# Designing a minibinder against Halomonas GrlR

The binder covers a surface of GrlR made mostly of β-strands, with some loop residues alongside. The target is a Halomonas protein annotated as a negative regulator of type III secretion, and the binder is a 66-residue helical miniprotein that meets it with its first two helices. All structures and binding changes described here come from computation, and none has been checked by measurement.

Target sequence (possibly one domain of the protein): MDNGLYAVHFRAAGDEGTGVVAISDGSVNGGDRSHYYQGKLEQNGQETRATLAVSQYNPAYDSIFGSAGNFEVEVSGPSSEKGFELTGSIKGNPSQKVNISGHYLKPLV

Starting binder: SFFENSMDVKQNAVEKGSITVLEQALDSAEILLESVKGNPEMAKRVTEMMQKLIKRIKELKKEQNQ

In silico complex, binder last:
Amino acid sequence: MDNGLYAVHFRAAGDEGTGVVAISDGSVNGGDRSHYYQGKLEQNGQETRATLAVSQYNPAYDSIFGSAGNFEVEVSGPSSEKGFELTGSIKGNPSQKVNISGHYLKPLV
Amino acid sequence: SFFENSMDVKQNAVEKGSITVLEQALDSAEILLESVKGNPEMAKRVTEMMQKLIKRIKELKKEQNQ
């Protein structure tokens, strides 16, 4: 996975949202208007695995994950050097499915 | 765009992916198809990609069983 800024799209519970992350040497840091996310990704061939911690910083907006507050997601799926499509769930709750896709925007400064 | 990058990731899986990666890409393509079913041009592109993914999975499974 190339280091850079990425646009991300999330889907959960029939709802969706977008955000931006910085990916640097497998470290993921980013946010949207209501949440920030931190995590790690590992790429092995054309598969990426990631774990993200998601925290609400602005309670004025509803979460697409319901009212879960702070939580972790575990996701995996197909990837290239500049894009990924990951699926998984909220950690400890496999019935709460999450889809995360992303694509490269710009290099980091 | 998200759609074009989704198609690029799937094409990369067709070219380089293992059976596991290809099956993940096919599952993703089924979800993508539902989200674009109101756009015939996009739906056609996704359907054609799904056919490529299915063909590649069958080829690799045949090789695995030899």

In the starting model, helix 1 of the binder runs from the target's H9 and H103 across E85 toward the loop at S79 and S80. Helix 2 lies against the target's Q46, E47 and P78 and also reaches E85.

Each step makes a substitution in the binder and compares the result with the baseline, the best design so far.

## 1. I31H

The binder's I31, on helix 2, only grazes the target's R11 and N99. What happens with a histidine here?

Prediction: The variant is predicted to bind worse, and I31 stays. H31 makes no lasting contact with the target. The substitution probably gives up a little hydrophobic surface without placing the polar ring near enough to a partner.

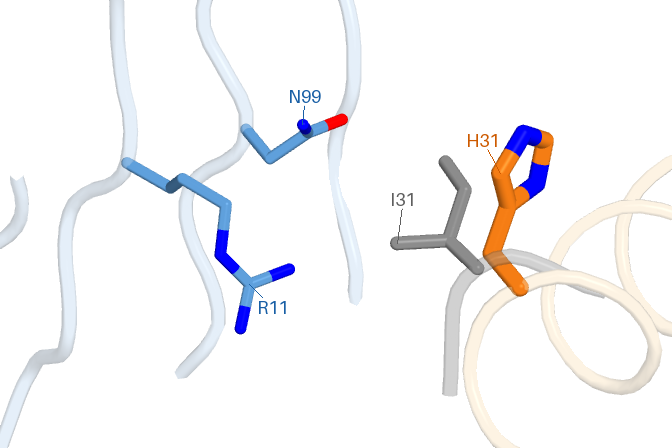
I31H beside the target's R11 and N99, with the old side chain in gray, the new one in orange and target residues in blue. Each close-up shows one of several predicted models, with close polar atoms joined by dashes; some don't hold up in repeat predictions, and the text doesn't count them.

## 2. K10Y

On helix 1, the binder's K10 forms a salt bridge with the target's E85. How does a neutral aromatic ring compare?

Prediction: Predicted affinity increases, and K10Y enters the baseline. Y10 packs against E85. Elsewhere, the binder's I31 settles against the target's N99, while its Q24 loses touch with P78. Exposed salt bridges often contribute little because water competes for both charges, so a broad ring covering the glutamate may be worth more.

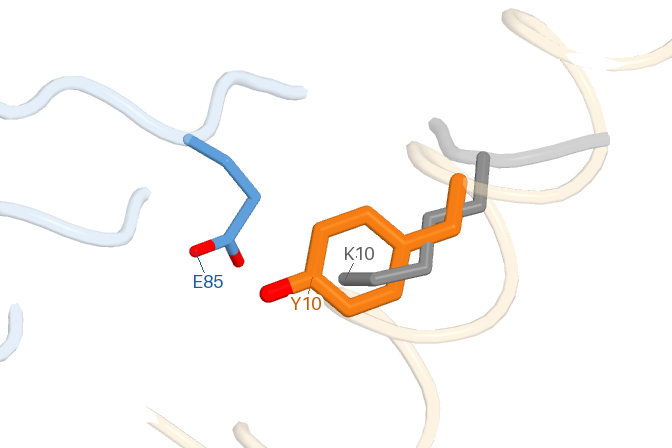
K10Y and the target's E85.

## 3. S28Y

The binder's S28, on helix 2, hydrogen-bonds to the same E85. What does tyrosine do in this position?

Prediction: Predicted binding is sharply reduced, so S28 remains. The variant has no reliable modelled placement on the target, leaving no new contacts to interpret. A likely explanation is that serine sits too close to the strand to be replaced by something so large.

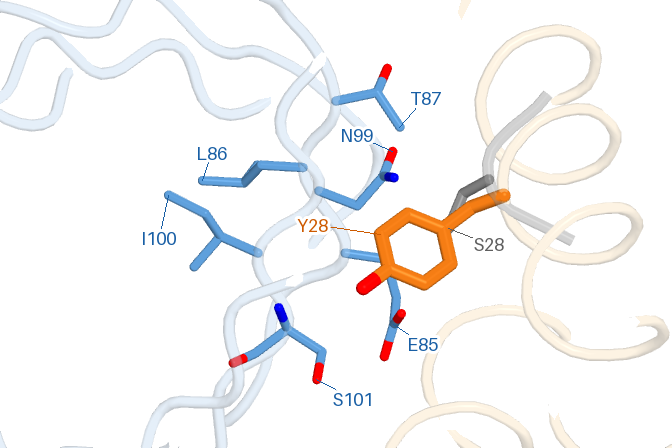
S28Y with the target's E85, L86, T87 and N99 to S101.

## 4. Q24E

The binder's Q24, on helix 2, hydrogen-bonds to the target's E47 and packs against E47 and G77. Glutamate has nearly the same shape, but what is the effect of its charge?

Prediction: Q24E comes out far behind in the prediction and is dropped. E24 still packs against E47 and G77, and it packs against and hydrogen-bonds to S76. However, an amide that could donate a hydrogen bond to E47 has become a negative charge beside it, and that repulsion plausibly outweighs the S76 contact. The binder's K16 also comes away from the target's Q46.

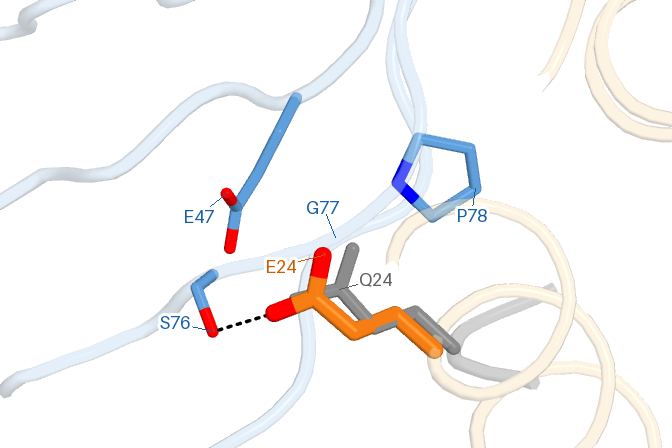
Q24E with the target's E47, S76, G77 and P78.

## 5. Q24N

Asparagine keeps the amide with which the binder's Q24 bonds to the target's E47, on a side chain one carbon shorter. How does that fare?

Prediction: Predicted affinity decreases greatly, and Q24 is retained. N24 keeps the hydrogen bond and the G77 contact but no longer packs against E47. The binder's K16 loses the target's Q46, and its V21 loses P78. The shorter side chain may keep its bond only by shifting its neighbors. Together, steps 4 and 5 suggest that both length and neutrality matter here.

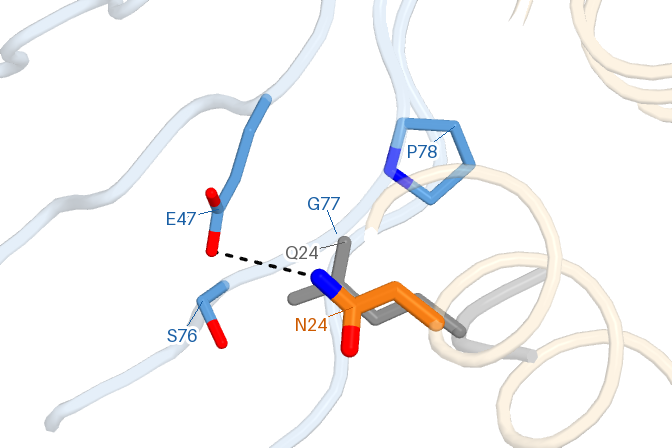
Q24N with the target's E47, S76, G77 and P78.

## 6. T20E

One turn earlier on helix 2, the binder's T20 just brushes the target's E47. What follows from placing glutamate here?

Prediction: T20E is predicted to boost binding and joins K10Y in the baseline. E20 lies near the like-charged E47, but it also forms a salt bridge with the target's R49. The benefit may come from a longer side chain reaching a surface that threonine hardly meets. Glutamate also suits a helix better than β-branched threonine does.

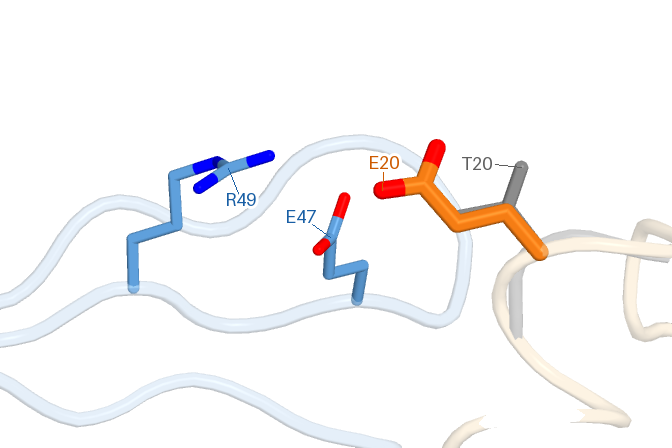
T20E with the target's E47 and R49.

## 7. I31W

In the current baseline, the binder's I31 packs against the target's T87. What does tryptophan, the largest side chain, do here?

Prediction: The variant is predicted to bind better, and the baseline becomes K10Y/T20E/I31W. W31 spreads over the target's R11, A12, K97, V98 and N99. The binder also gains hydrogen bonds from Y10 to E85 and from S35 to R11, while losing one from N5 to H103. The indole probably spans a patch that isoleucine and histidine are too small to cover, including the hydrocarbon stems of the arginine and lysine.

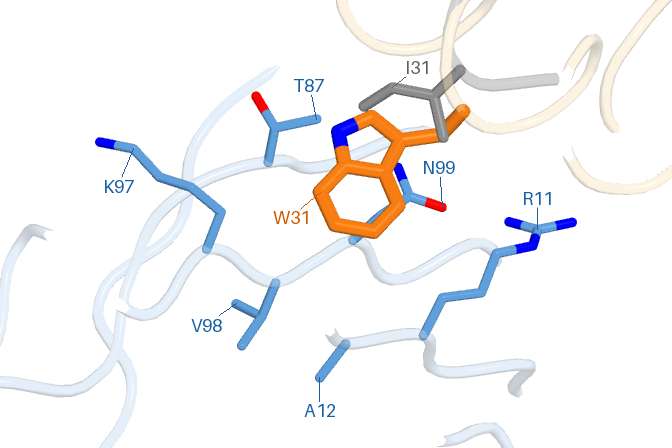
I31W with the target's R11, A12, T87, K97, V98 and N99.

## 8. E20Y

The binder's E20 still sits near the target's negative E47, though its salt bridge to R49 is absent from the current model. What if tyrosine takes its place?

Prediction: Predicted binding is essentially unchanged, and the baseline keeps E20. Y20 packs against E47 with no charge conflict. Since a neutral ring does about as well as glutamate, the gain in step 6 may owe more to reach or helix preference than to a particular charge pair.

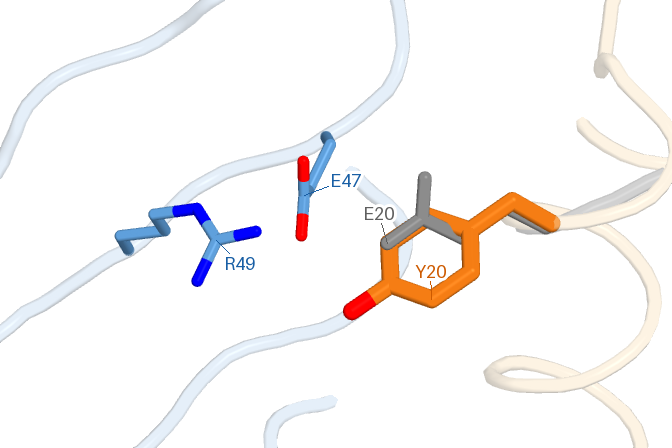
E20Y with the target's E47 and R49.

## 9. F2L

At the start of helix 1, the binder's F2 rests on the target's A7, V8, H9, T18 and H103. How does leucine, hydrophobic but smaller, compare?

Prediction: F2L is predicted to diminish binding and is set aside. L2 reaches H9 and H103 but not A7, V8 or T18. The binder's N12 also leaves the target's S80, although its S28 gains packing against E85. The flat phenyl ring seems to cover this stretch of sheet more fully than a branched chain can.

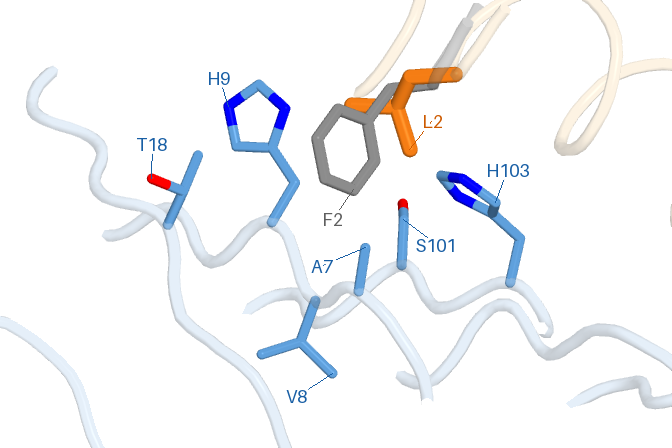
F2L with the target's A7, V8, H9, T18, S101 and H103.

## 10. N12R

The binder's N12, on helix 1, hydrogen-bonds to the target's Q46 and packs against S80, both in loops. What is the effect of a long, positive arginine?

Prediction: Predicted affinity decreases, so N12 stays. R12 keeps the S80 contact but loses the hydrogen bond and forms no salt bridge. Packing is also lost between the binder's V9, K16 and A25 and the target's F84, Q46 and P78, respectively. The extra bulk may ease both helices away from the surface.

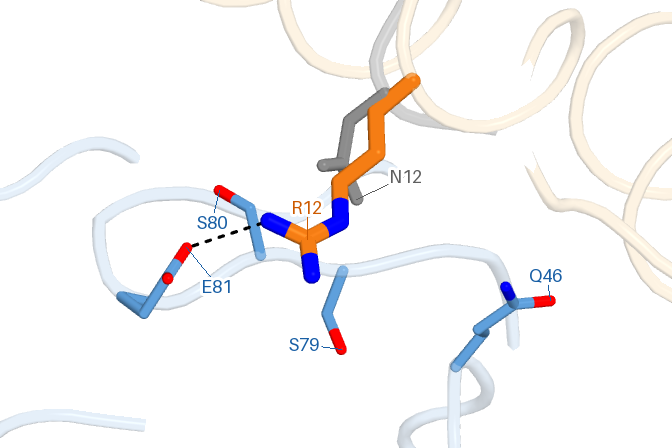
N12R with the target's Q46, S79, S80 and E81.

## 11. D27E

The binder's D27, on helix 2, has no persistent contact with the target. What does lengthening it by one carbon do?

Prediction: The two designs come out about level in the prediction, and D27 is kept. E27 reaches the target's T87, packing against it and forming a hydrogen bond. That bond may only replace one with water while restricting a flexible side chain, leaving little net gain.

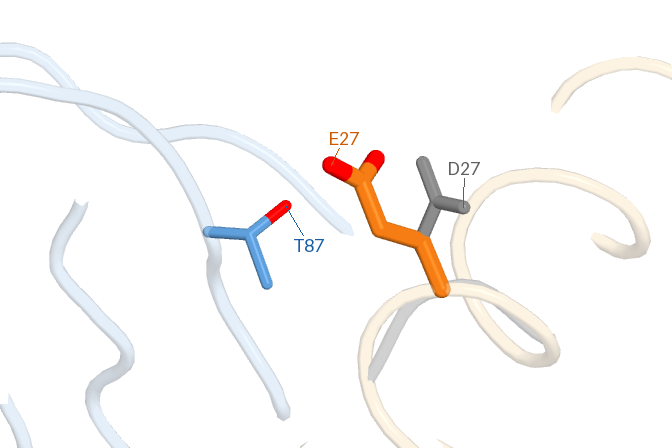
D27E and the target's T87.

## 12. V9D

The binder's V9, on helix 1, packs against the target's P78, G83, F84 and E85. How does aspartate, similar in size but charged, fare?

Prediction: V9D is predicted to bind far worse and is discarded. Modelling finds no dependable arrangement for the complex. Aspartate would presumably have to shed water to enter a largely nonpolar site, and it would bring a negative charge close to E85.

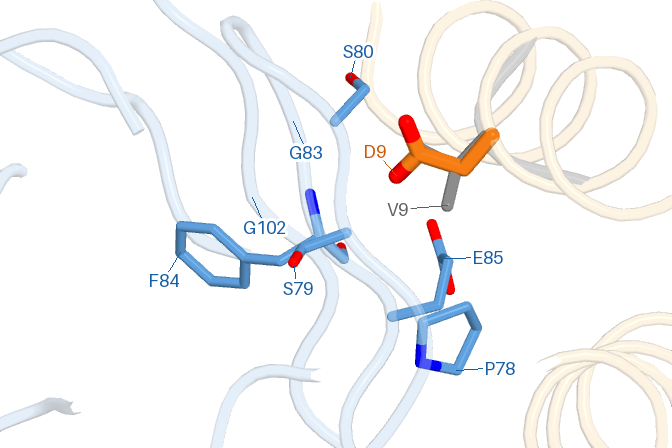
V9D overlaid on the baseline's pose, with the target's P78, S79, S80, G83, F84, E85 and G102.

## 13. F2K

The ring of the binder's F2 contacts the target's H9 and H103 as well as A7, V8 and T18. What happens with lysine, which offers a flexible chain and a polar tip?

Prediction: Predicted binding is reduced, and F2 remains. K2 packs against H9 and hydrogen-bonds to it, but the other contacts disappear. The binder's S35 loses its bond to the target's R11, while S28 gains packing against E85. As with leucine, the likely cost is lost coverage, which the new hydrogen bond does not appear to repay.

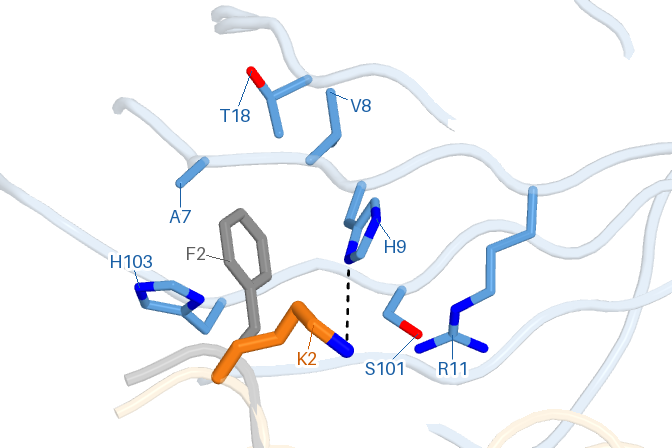
F2K with the target's A7, V8, H9, R11, T18, S101 and H103.

## 14. S28N

The binder's S28 hydrogen-bonds to the target's E85 through a small hydroxyl group. How does asparagine, modestly larger and still polar, compare?

Prediction: S28N comes out behind in the prediction, so serine stays. N28 hydrogen-bonds to the backbone of the target's E85 and L86, packs against both, and also bonds to N99. Meanwhile, the binder's W31 loses the target's A12. The richer contacts alone do not explain the decline. With the tyrosine result, they suggest a tight space where added bulk displaces helix 2.

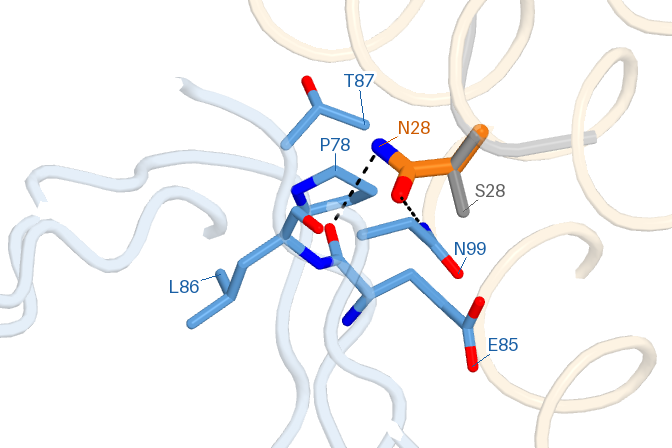
S28N with the target's P78, E85, L86, T87 and N99.

## 15. K61E

The binder's K61 lies on helix 3 and makes no regular contact with the target. What does reversing its charge do?

Prediction: Predicted affinity stays about the same, and the baseline keeps K61. E61 makes no regular contact either, so the position is probably too distant for its charge to matter much.

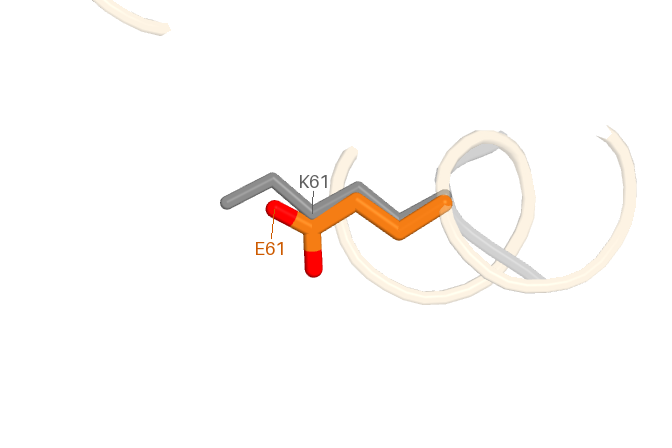
K61E, with no target residue near enough to be drawn.

## 16. S6R

The binder's S6, on helix 1, hydrogen-bonds to the target's E85. What results from offering that glutamate an arginine?

Prediction: S6R is predicted to diminish binding greatly and is not carried forward. R6 does form a salt bridge with E85, packs against E85 and S101, and hydrogen-bonds to N99 and S101. The binder's N5 also regains its bond to H103.

However, R6 brings a positive charge close to the target's R11. The binder's F2 loses T18, W31 loses A12, and S35 loses its bond to R11. Repulsion and crowding probably disturb contacts worth more than the new ones.

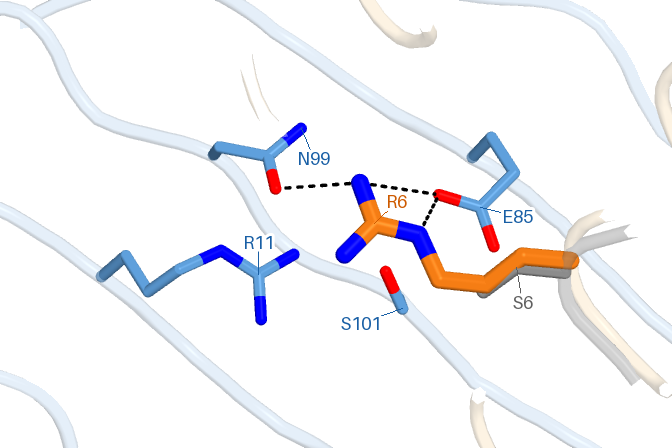
S6R with the target's R11, E85, N99 and S101.

## 17. V9F

The binder's V9 sits against the target's P78 and the strand from G83 to E85. What does a larger hydrophobic group, phenylalanine, do there?

Prediction: Predicted affinity decreases steeply, and V9 is retained. F9 keeps valine's partners and adds S79, but the surrounding interface rearranges. The binder's N12, K16 and V21 lose the target's S80, Q46 and E47, respectively. New contacts from the binder's Q24, D27 and S35 to the target's P78, T87 and E16 do not seem to compensate. The ring may act as a wedge between the proteins.

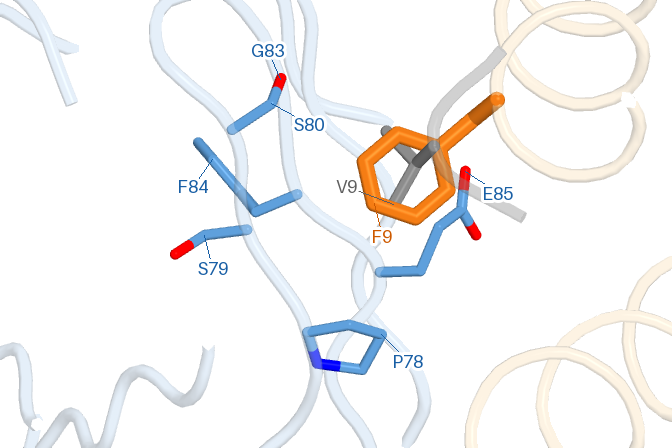
V9F with the target's P78, S79, S80, G83, F84 and E85.

## 18. V9I

Isoleucine adds just one carbon to the binder's V9, which packs against the target's P78, G83, F84 and E85. How does this conservative substitution fare?

Prediction: The variant is predicted to bind worse, though by less than V9F, and valine stays. I9 touches the same target residues as valine, yet the binder's N12, K16 and V21 lose the same contacts as in step 17. Even a little extra volume appears to prop the helices away from the target.

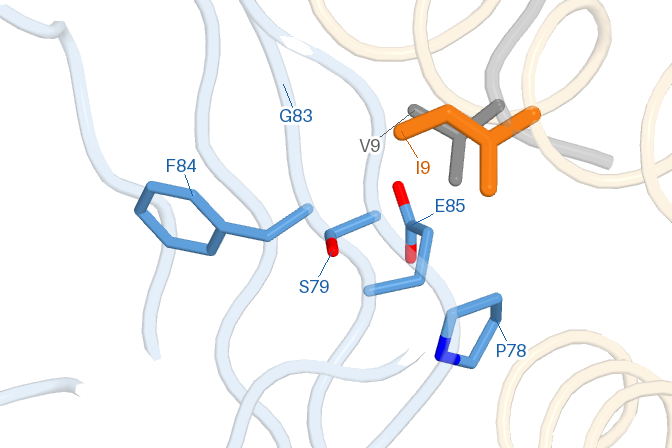
V9I with the target's P78, S79, G83, F84 and E85.

## The resulting design

The best design overall is K10Y/T20E/I31W. It is predicted to bind far better than the starting binder, and its interface is modelled with confidence.

Final binder: SFFENSMDVYQNAVEKGSIEVLEQALDSAEWLLESVKGNPEMAKRVTEMMQKLIKRIKELKKEQNQ

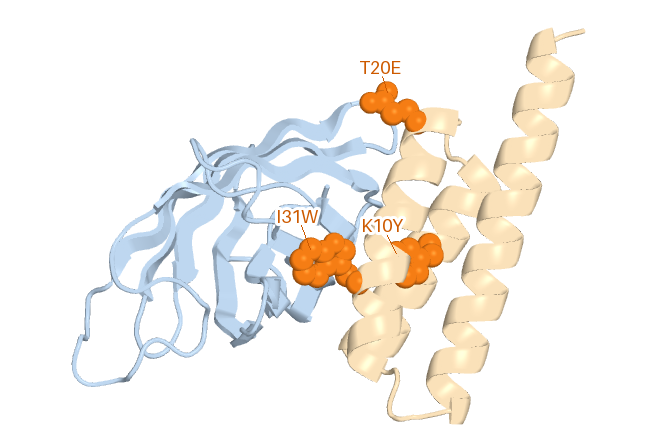
The whole final complex, with the target in pale blue, the binder in pale orange and the side chains that differ from the start as orange spheres.

## What this target wants from a binder

The predictions favor broad aromatic side chains where the sheet offers room. The binder's F2 covers the target's A7, V8, H9, T18 and H103, its W31 covers R11, A12 and K97 to N99, and its Y10 lies against E85 and hydrogen-bonds to it. The smaller or more polar alternatives tried at these positions are all predicted to bind worse.

Where the helices lie close to the target, the predictions favor small side chains. Binder position 9 is best served by valine against the target's P78 and G83 to E85, and positions 6 and 28 by serines that hydrogen-bond to E85. Near the target's Q46 and E47, the preferred residues are neutral amides of suitable length, asparagine at binder position 12 and glutamine at 24. Position 20 accepts glutamate or tyrosine about equally, and the substitutions tried at 27 and 61 make little predicted difference.

The predictions argue against added bulk at binder positions 6, 9, 12 and 28, a negative charge at 9 or 24, a shorter amide at 24, and an arginine at 6 that approaches the target's R11. On this surface, a new hydrogen bond or salt bridge is not expected to help if making it unsettles the neighboring contacts.